# Side-chain swaps in a nanobody against dihydroneopterin aldolase

The target was 7,8-dihydroneopterin aldolase, a folate-synthesis enzyme, from a Tissierellia bacterium. The site spanned strands, neighboring loops and two helical stretches.

Target sequence: MTKLLIEDLEVYGYHGVYDFEKTKGQPFVLNCQVKLKDQGDIADDLADTISYVDVLDTLVEGFSQTAYDLVEYAAQEICRQILALDDRIEEVCLRIMKTDPPVEARLSGLGVEVCRSSI

Starting nanobody: QVQLQESGGGLVQAGSSLRLACAATGSISSITAIGWYRQAPGKQRGMVAIINSDGDTFYADSVKGRFTISRDNAKNTVYLQMNSLKPEDTATYYCHAMVPKDDSPKAVVDNYWGQGTQVTVSS

Modelled complex:
Amino acid sequence: MTKLLIEDLEVYGYHGVYDFEKTKGQPFVLNCQVKLKDQGDIADDLADTISYVDVLDTLVEGFSQTAYDLVEYAAQEICRQILALDDRIEEVCLRIMKTDPPVEARLSGLGVEVCRSSI
Amino acid sequence: QVQLQESGGGLVQAGSSLRLACAATGSISSITAIGWYRQAPGKQRGMVAIINSDGDTFYADSVKGRFTISRDNAKNTVYLQMNSLKPEDTATYYCHAMVPKDDSPKAVVDNYWGQGTQVTVSS
């Protein structure tokens, strides 16, 4: 079983329900796992694997292209975009965390994790 | 509609300083966040530092206290002062600007990237 792992990707975005989140933005941390369908042994050939650059570009640009009220919806849409990159992708899990959330509670972050499958 | 040009990269020894510059041209009045991402070979592209239109600054944890982002509005240029450089700071540094579209029913954001400038820190 092969998974592509993207850990602690720091991005800037405008998702959130508060007006200042939508106008000023804030930093986020993304964690993404891309599970590939079983393919057996692969050759040392770029055609036998998924480009992590394409996944990274989708995460950064897809996350930053819109400002949704719900981070869950943003995660759902980005998972869909990653699934569409290649038929060999079986499942995408994306975790989106606000590292400095606009809440009064003392916590290290708030976020969601969304998984989507091609099957 | 926005063009970004980086400069100031190079090869330096650990502990040294560099200053990157990103000159913005085109529809620059609509930029609401601008700053720097970096990507090392075999690593994910990640945020380094961002300055928003209110002048608020944000830094990745790995660079806090060592890097400083600033903006010169007269020159439409954003600077990244990089002090106490470490070998792990070796990367291609990309200037990045975010521009919301006014006519979108969802707040669509256009993203603009520079071509990148290489920073190499030797031990």

All structures and binding effects here were computed, and none was tested experimentally. Residues are numbered sequentially along each chain, not by an antibody scheme. Each trial modified the parent sequence, meaning the best design up to that point.

## Trial 1: T32V

The binder's Thr32, in CDR1, hydrogen-bonded to target Tyr14. In the T32V variant, predicted recognition of the target was poorer. No reliable pose emerged. Valine has threonine's shape without its hydroxyl, so the lost polar group probably mattered.

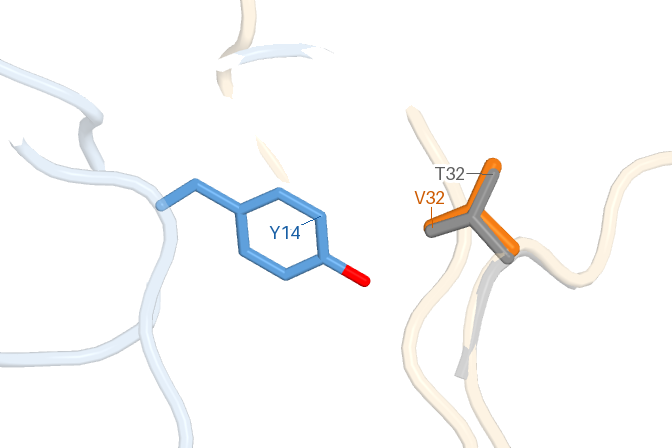
T32V beside Tyr14, with the old side chain gray, the new one orange and target residues blue. In every panel, a dashed line is a polar contact in that particular model; the text counts only contacts that most of the models share.

## Trial 2: F58R

Phe58, in the binder's CDR2, lay against target Tyr12 and Pro27. The binder with F58R was predicted to underperform the parent sequence, and its placement was uncertain. A flexible, charged chain presumably covered those two rings less well.

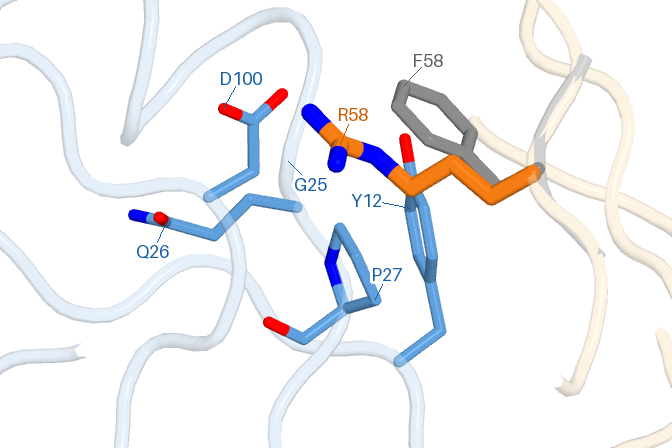
F58R, laid onto the parent's pose, near target Tyr12, Gln26 and Pro27.

## Trial 3: V109T

The binder's Val109, in CDR3, touched target Tyr14, Ser64, Gln65 and Thr66, and made a backbone-to-backbone hydrogen bond with Gln65. Given V109T, modeled binding dropped, with no convincing complex. Threonine may have buried a hydroxyl where a nonpolar surface fitted better.

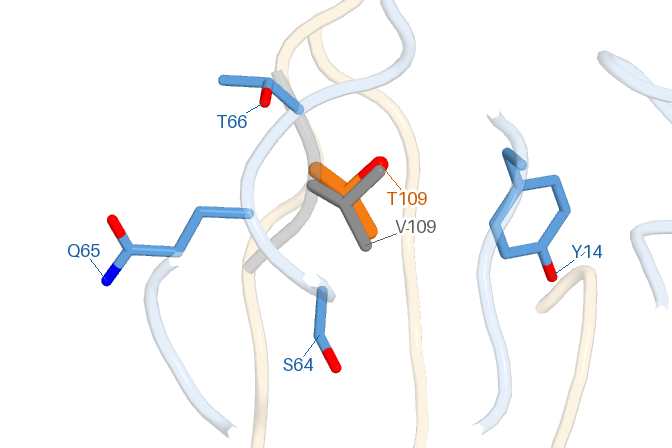
V109T among target Tyr14, Ser64, Gln65 and Thr66.

## Trial 4: A33Q

Ala33, in the binder's CDR1, rested on target Tyr12. With A33Q, computed recognition was poorer, and the binder found no clear docking position. A space suited to a methyl group perhaps could not take glutamine.

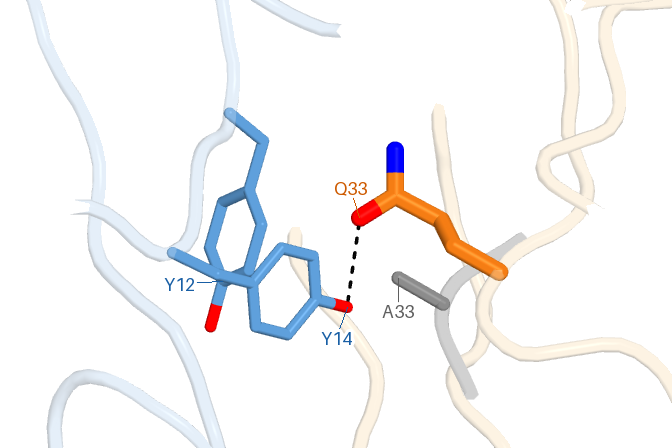
A33Q beside target Tyr12 and Tyr14.

## Trial 5: I50N, N52H and N111E

In the binder's CDR2, Ile50 packed against target Tyr12, while Asn52 grazed Tyr12 and Lys24. Its CDR3 residue Asn111 touched target Ser64. This variant was expected to underperform the parent sequence and gave no dependable pose. Lost hydrophobic cover on Tyr12, or a new carboxylate near target Glu61, could have contributed.

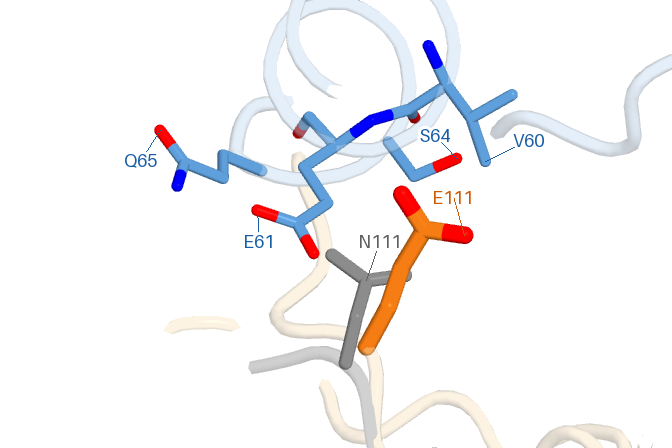
N111E, laid onto the parent's pose, near target Val60, Glu61, Ser64 and Gln65.

## Trial 6: I50F, N52W and A107L

Alongside swaps at Ile50 and Asn52, both next to target Tyr12, this trial replaced CDR3 Ala107, whose backbone paired with that of target Ala67. Predicted binding fell, and the pose was unresolved. All three side chains grew, so crowding was plausible, though no single swap could be blamed.

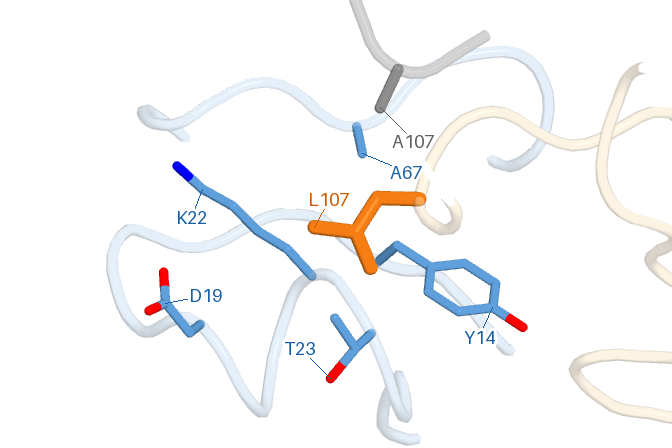
A107L, laid onto the parent's pose, near target Lys22, Thr23 and Ala67.

## Trial 7: D54S, F58D and A107V

The binder's CDR2 Asp54 formed a salt bridge with target Lys24. Its Phe58 covered target Tyr12 and Pro27, and its Ala107 bonded to the backbone of target Ala67. Modeled recognition of the triple variant's target site was poorer, with no trustworthy arrangement. Removing both an ion pair and an aromatic contact was a likely cost.

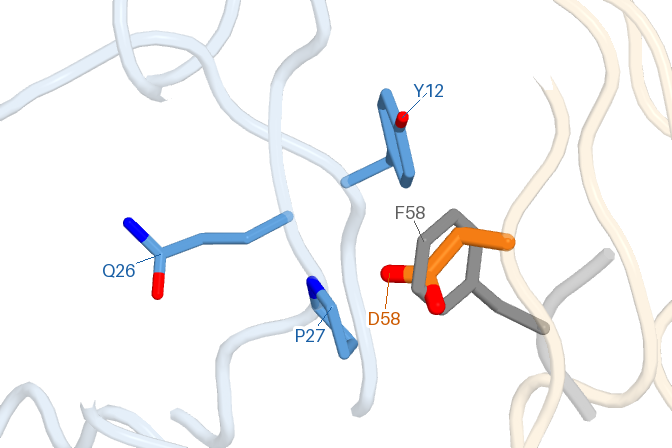
F58D near target Tyr12, Gln26 and Pro27.

## Trial 8: N52S

The binder's Asn52 only brushed target Tyr12 and Lys24. The binder with N52S was predicted to fall short of the parent sequence and could not be placed with confidence. Such faint original contacts did not explain the loss.

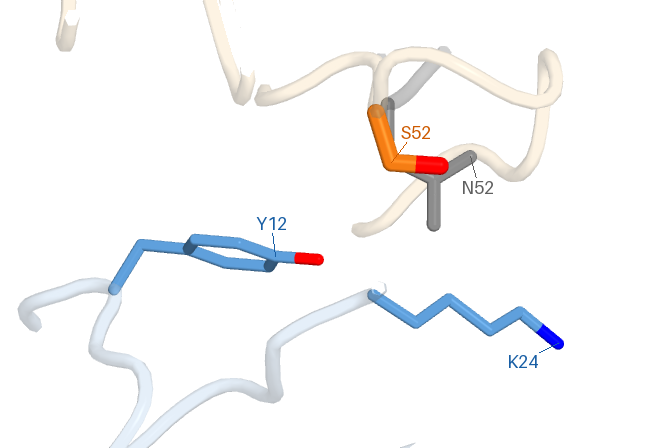
N52S near target Tyr12 and Lys24.

## Trial 9: T32I

This swap returned to the binder's Thr32, the hydrogen-bond partner of target Tyr14. Given T32I, computed binding dropped, again without a settled pose. As with valine, a purely hydrocarbon side chain seemed a poor neighbor for the tyrosine hydroxyl.

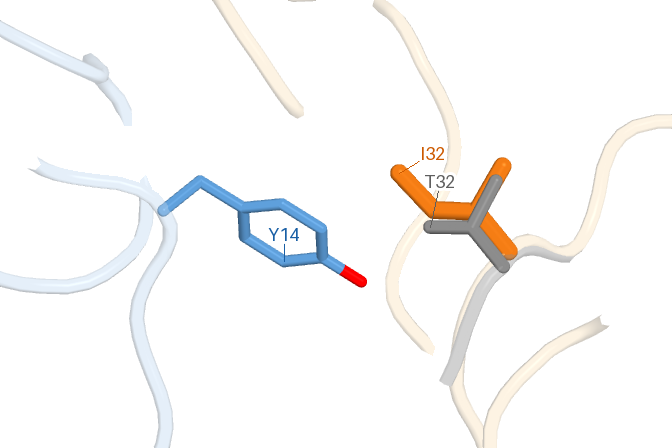
T32I beside target Tyr14.

## Trial 10: V109W

The binder's Val109 sat between target Tyr14 and the Ser64–Thr66 stretch. In the V109W variant, predicted recognition was far better, and it became the parent sequence.

Tryptophan kept the backbone bond to target Gln65 and packed against Tyr14, Thr66 and Ala67. Its broad ring probably filled this space more fully than valine or threonine could. Elsewhere, binder Asn52 gained a hydrogen bond to the backbone of target Lys24, and binder Asp56 replaced Asp54 in packing against that lysine. Binder Thr32 traded its hydrogen bond to target Tyr14 for packing, so that bond was apparently dispensable here.

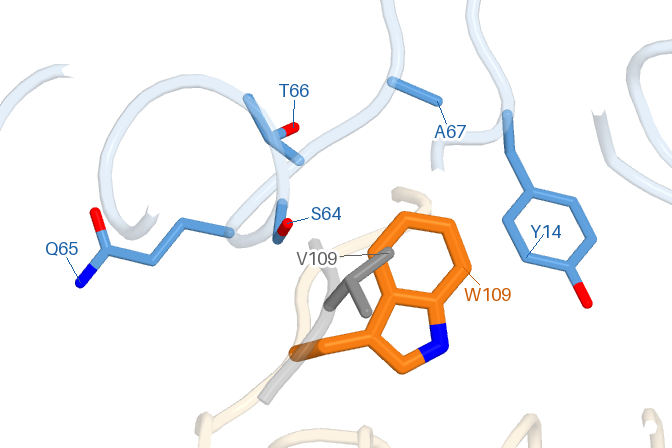
V109W among target Tyr14, Ser64, Gln65, Thr66 and Ala67.

## Trial 11: P100L, W109V and N111H

In the binder's CDR3, Pro100 had no steady target contact, Trp109 lay against target Tyr14, Thr66 and Ala67, and Asn111 now hydrogen-bonded to target Glu61. The variant was predicted to underperform the parent sequence by a wide margin, and no credible pose remained. Undoing the tryptophan gain was the obvious suspect, although losing proline may also have loosened the loop.

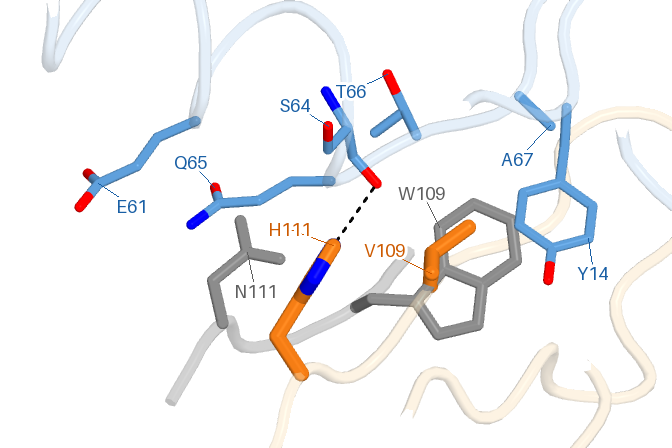
W109V and N111H near target Tyr14, Glu61 and Ser64 through Ala67.

## Trial 12: M98Q, W109I and N111H

The binder's CDR3 Met98 and Trp109 both touched target Tyr14, while its Asn111 engaged target Glu61. Given these swaps, modeled binding dropped.

Gln98 added a hydrogen bond to target Tyr14, and His111 bonded to the backbone of target Glu61. Ile109 touched target Ser64 and Gln65 but no longer Tyr14, Thr66 or Ala67. The new polar contacts may not have made up for the missing ring, though the effects could not be separated.

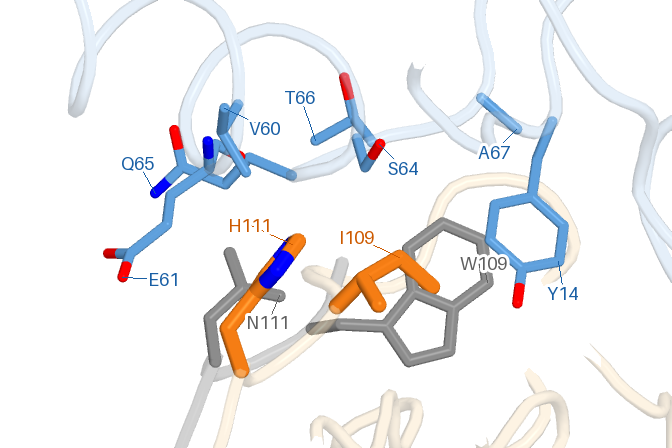
W109I and N111H near target Tyr14, Glu61 and Ser64 through Ala67.

## Trial 13: T32S, F58W and V108I

The binder's Thr32 packed against target Tyr14, its Phe58 spanned target Tyr12, Lys24, Gly25 and Pro27, and its CDR3 Val108 skimmed target Gln65 and Thr66. In this variant, predicted recognition was poorer.

Ser32 stayed on target Tyr14 and bonded to it through its own backbone, while Ile108 remained peripheral. Trp58 gained target Gln26 but left Lys24, as did binder Asp56. Thinner packing around the lysine might have mattered, but the contacts offered no clear explanation.

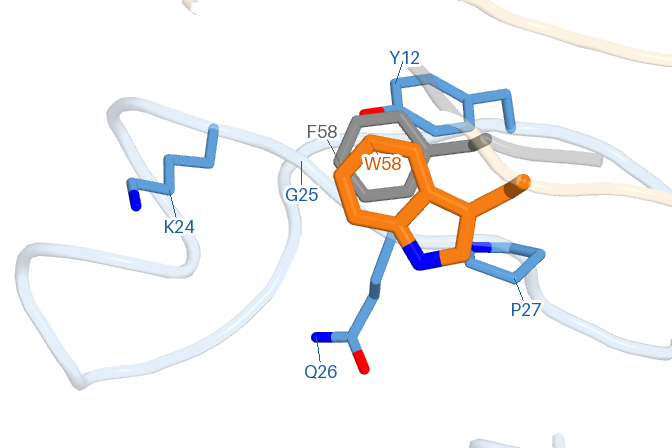
F58W near target Tyr12 and Lys24 through Pro27.

## Trial 14: A107R

The binder's Ala107 used its backbone to hydrogen-bond with target Thr66 and Ala67. The binder with A107R was predicted to outbind the parent sequence and replaced it.

Arginine preserved both bonds and added packing against target Lys22 and Ala67. Since lysine is also positive, the benefit more likely came from the long side chain's reach than from charge pairing. Leucine and valine had been tried here only alongside other swaps, so they made no clean comparison.

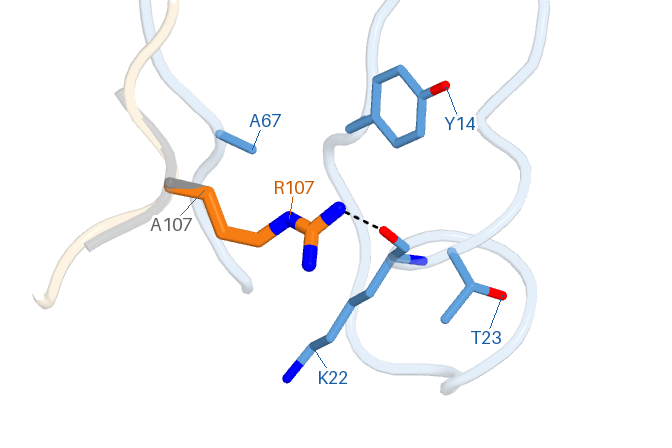
A107R near target Tyr14, Lys22, Thr23 and Ala67.

## Trial 15: T32N, M98Q and N111L

The binder's Thr32 and Met98 both packed against target Tyr14, and its Asn111 hydrogen-bonded to target Glu61. Given the three swaps, computed binding rose, and they were kept.

Asn32 hydrogen-bonded to target Tyr14 and the Lys24 backbone, and Gln98 to Tyr14 and the Tyr12 backbone. Leu111 gave up the bond to target Glu61 but lay along Glu61, Ser64 and Gln65. Binder Asn52 switched its hydrogen bond to target Tyr12, and binder Ser53 gained one to Lys24. The richer polar network and broader helix contact plausibly helped, but no swap could take sole credit: M98Q had also appeared in the weaker variant of trial 12.

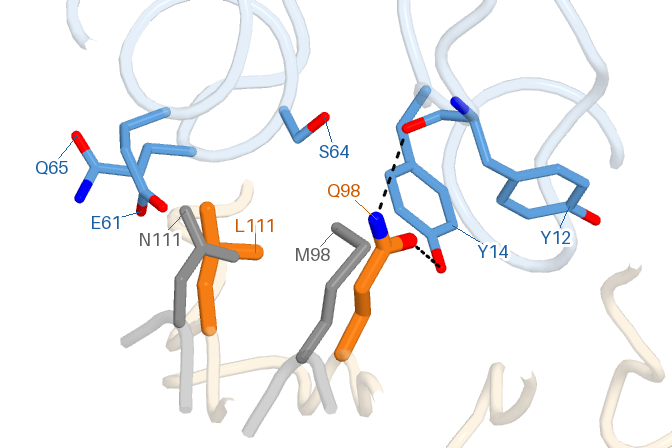
N111L and M98Q near target Tyr12, Tyr14, Glu61, Ser64 and Gln65.

## The resulting design

The best design overall carried T32N, M98Q, A107R, V109W and N111L. It was predicted to bind far better than the starting nanobody, with moderate confidence in the modeled interface.

Final sequence: QVQLQESGGGLVQAGSSLRLACAATGSISSINAIGWYRQAPGKQRGMVAIINSDGDTFYADSVKGRFTISRDNAKNTVYLQMNSLKPEDTATYYCHAQVPKDDSPKRVWDLYWGQGTQVTVSS

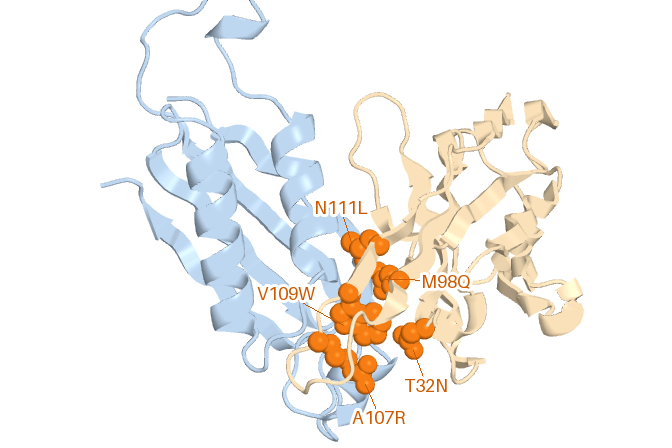
The final complex, with the target pale blue, the binder pale orange and the changed side chains as orange spheres.

## What this target wants from a binder

The predictions favored a large aromatic at binder position 109, ultimately against target Tyr14, Thr23 and Gln65. Arginine helped at 107, although its packing on target Lys22 did not persist in the final model. Both positions kept backbone bonds to the target, at Gln65 and Ala67 respectively. Amides at 32 and 98, bonding to target Tyr14, were favored as a set with leucine at 111.

The preferred models covered target Tyr12 with binder Ala33, Met47, Ile50 and Phe58, and paired binder Asp54 with target Lys24. Framework residues also contributed: Met47 bonded to the backbone of target Glu10, while Tyr37 and Trp113 touched target Val60. Binder Asp61 remained close to the like-charged target Glu10, an untested liability.

The predictions argued against valine or isoleucine at binder position 32, glutamine at 33, serine at 52, charge at 58, and smaller side chains at 109.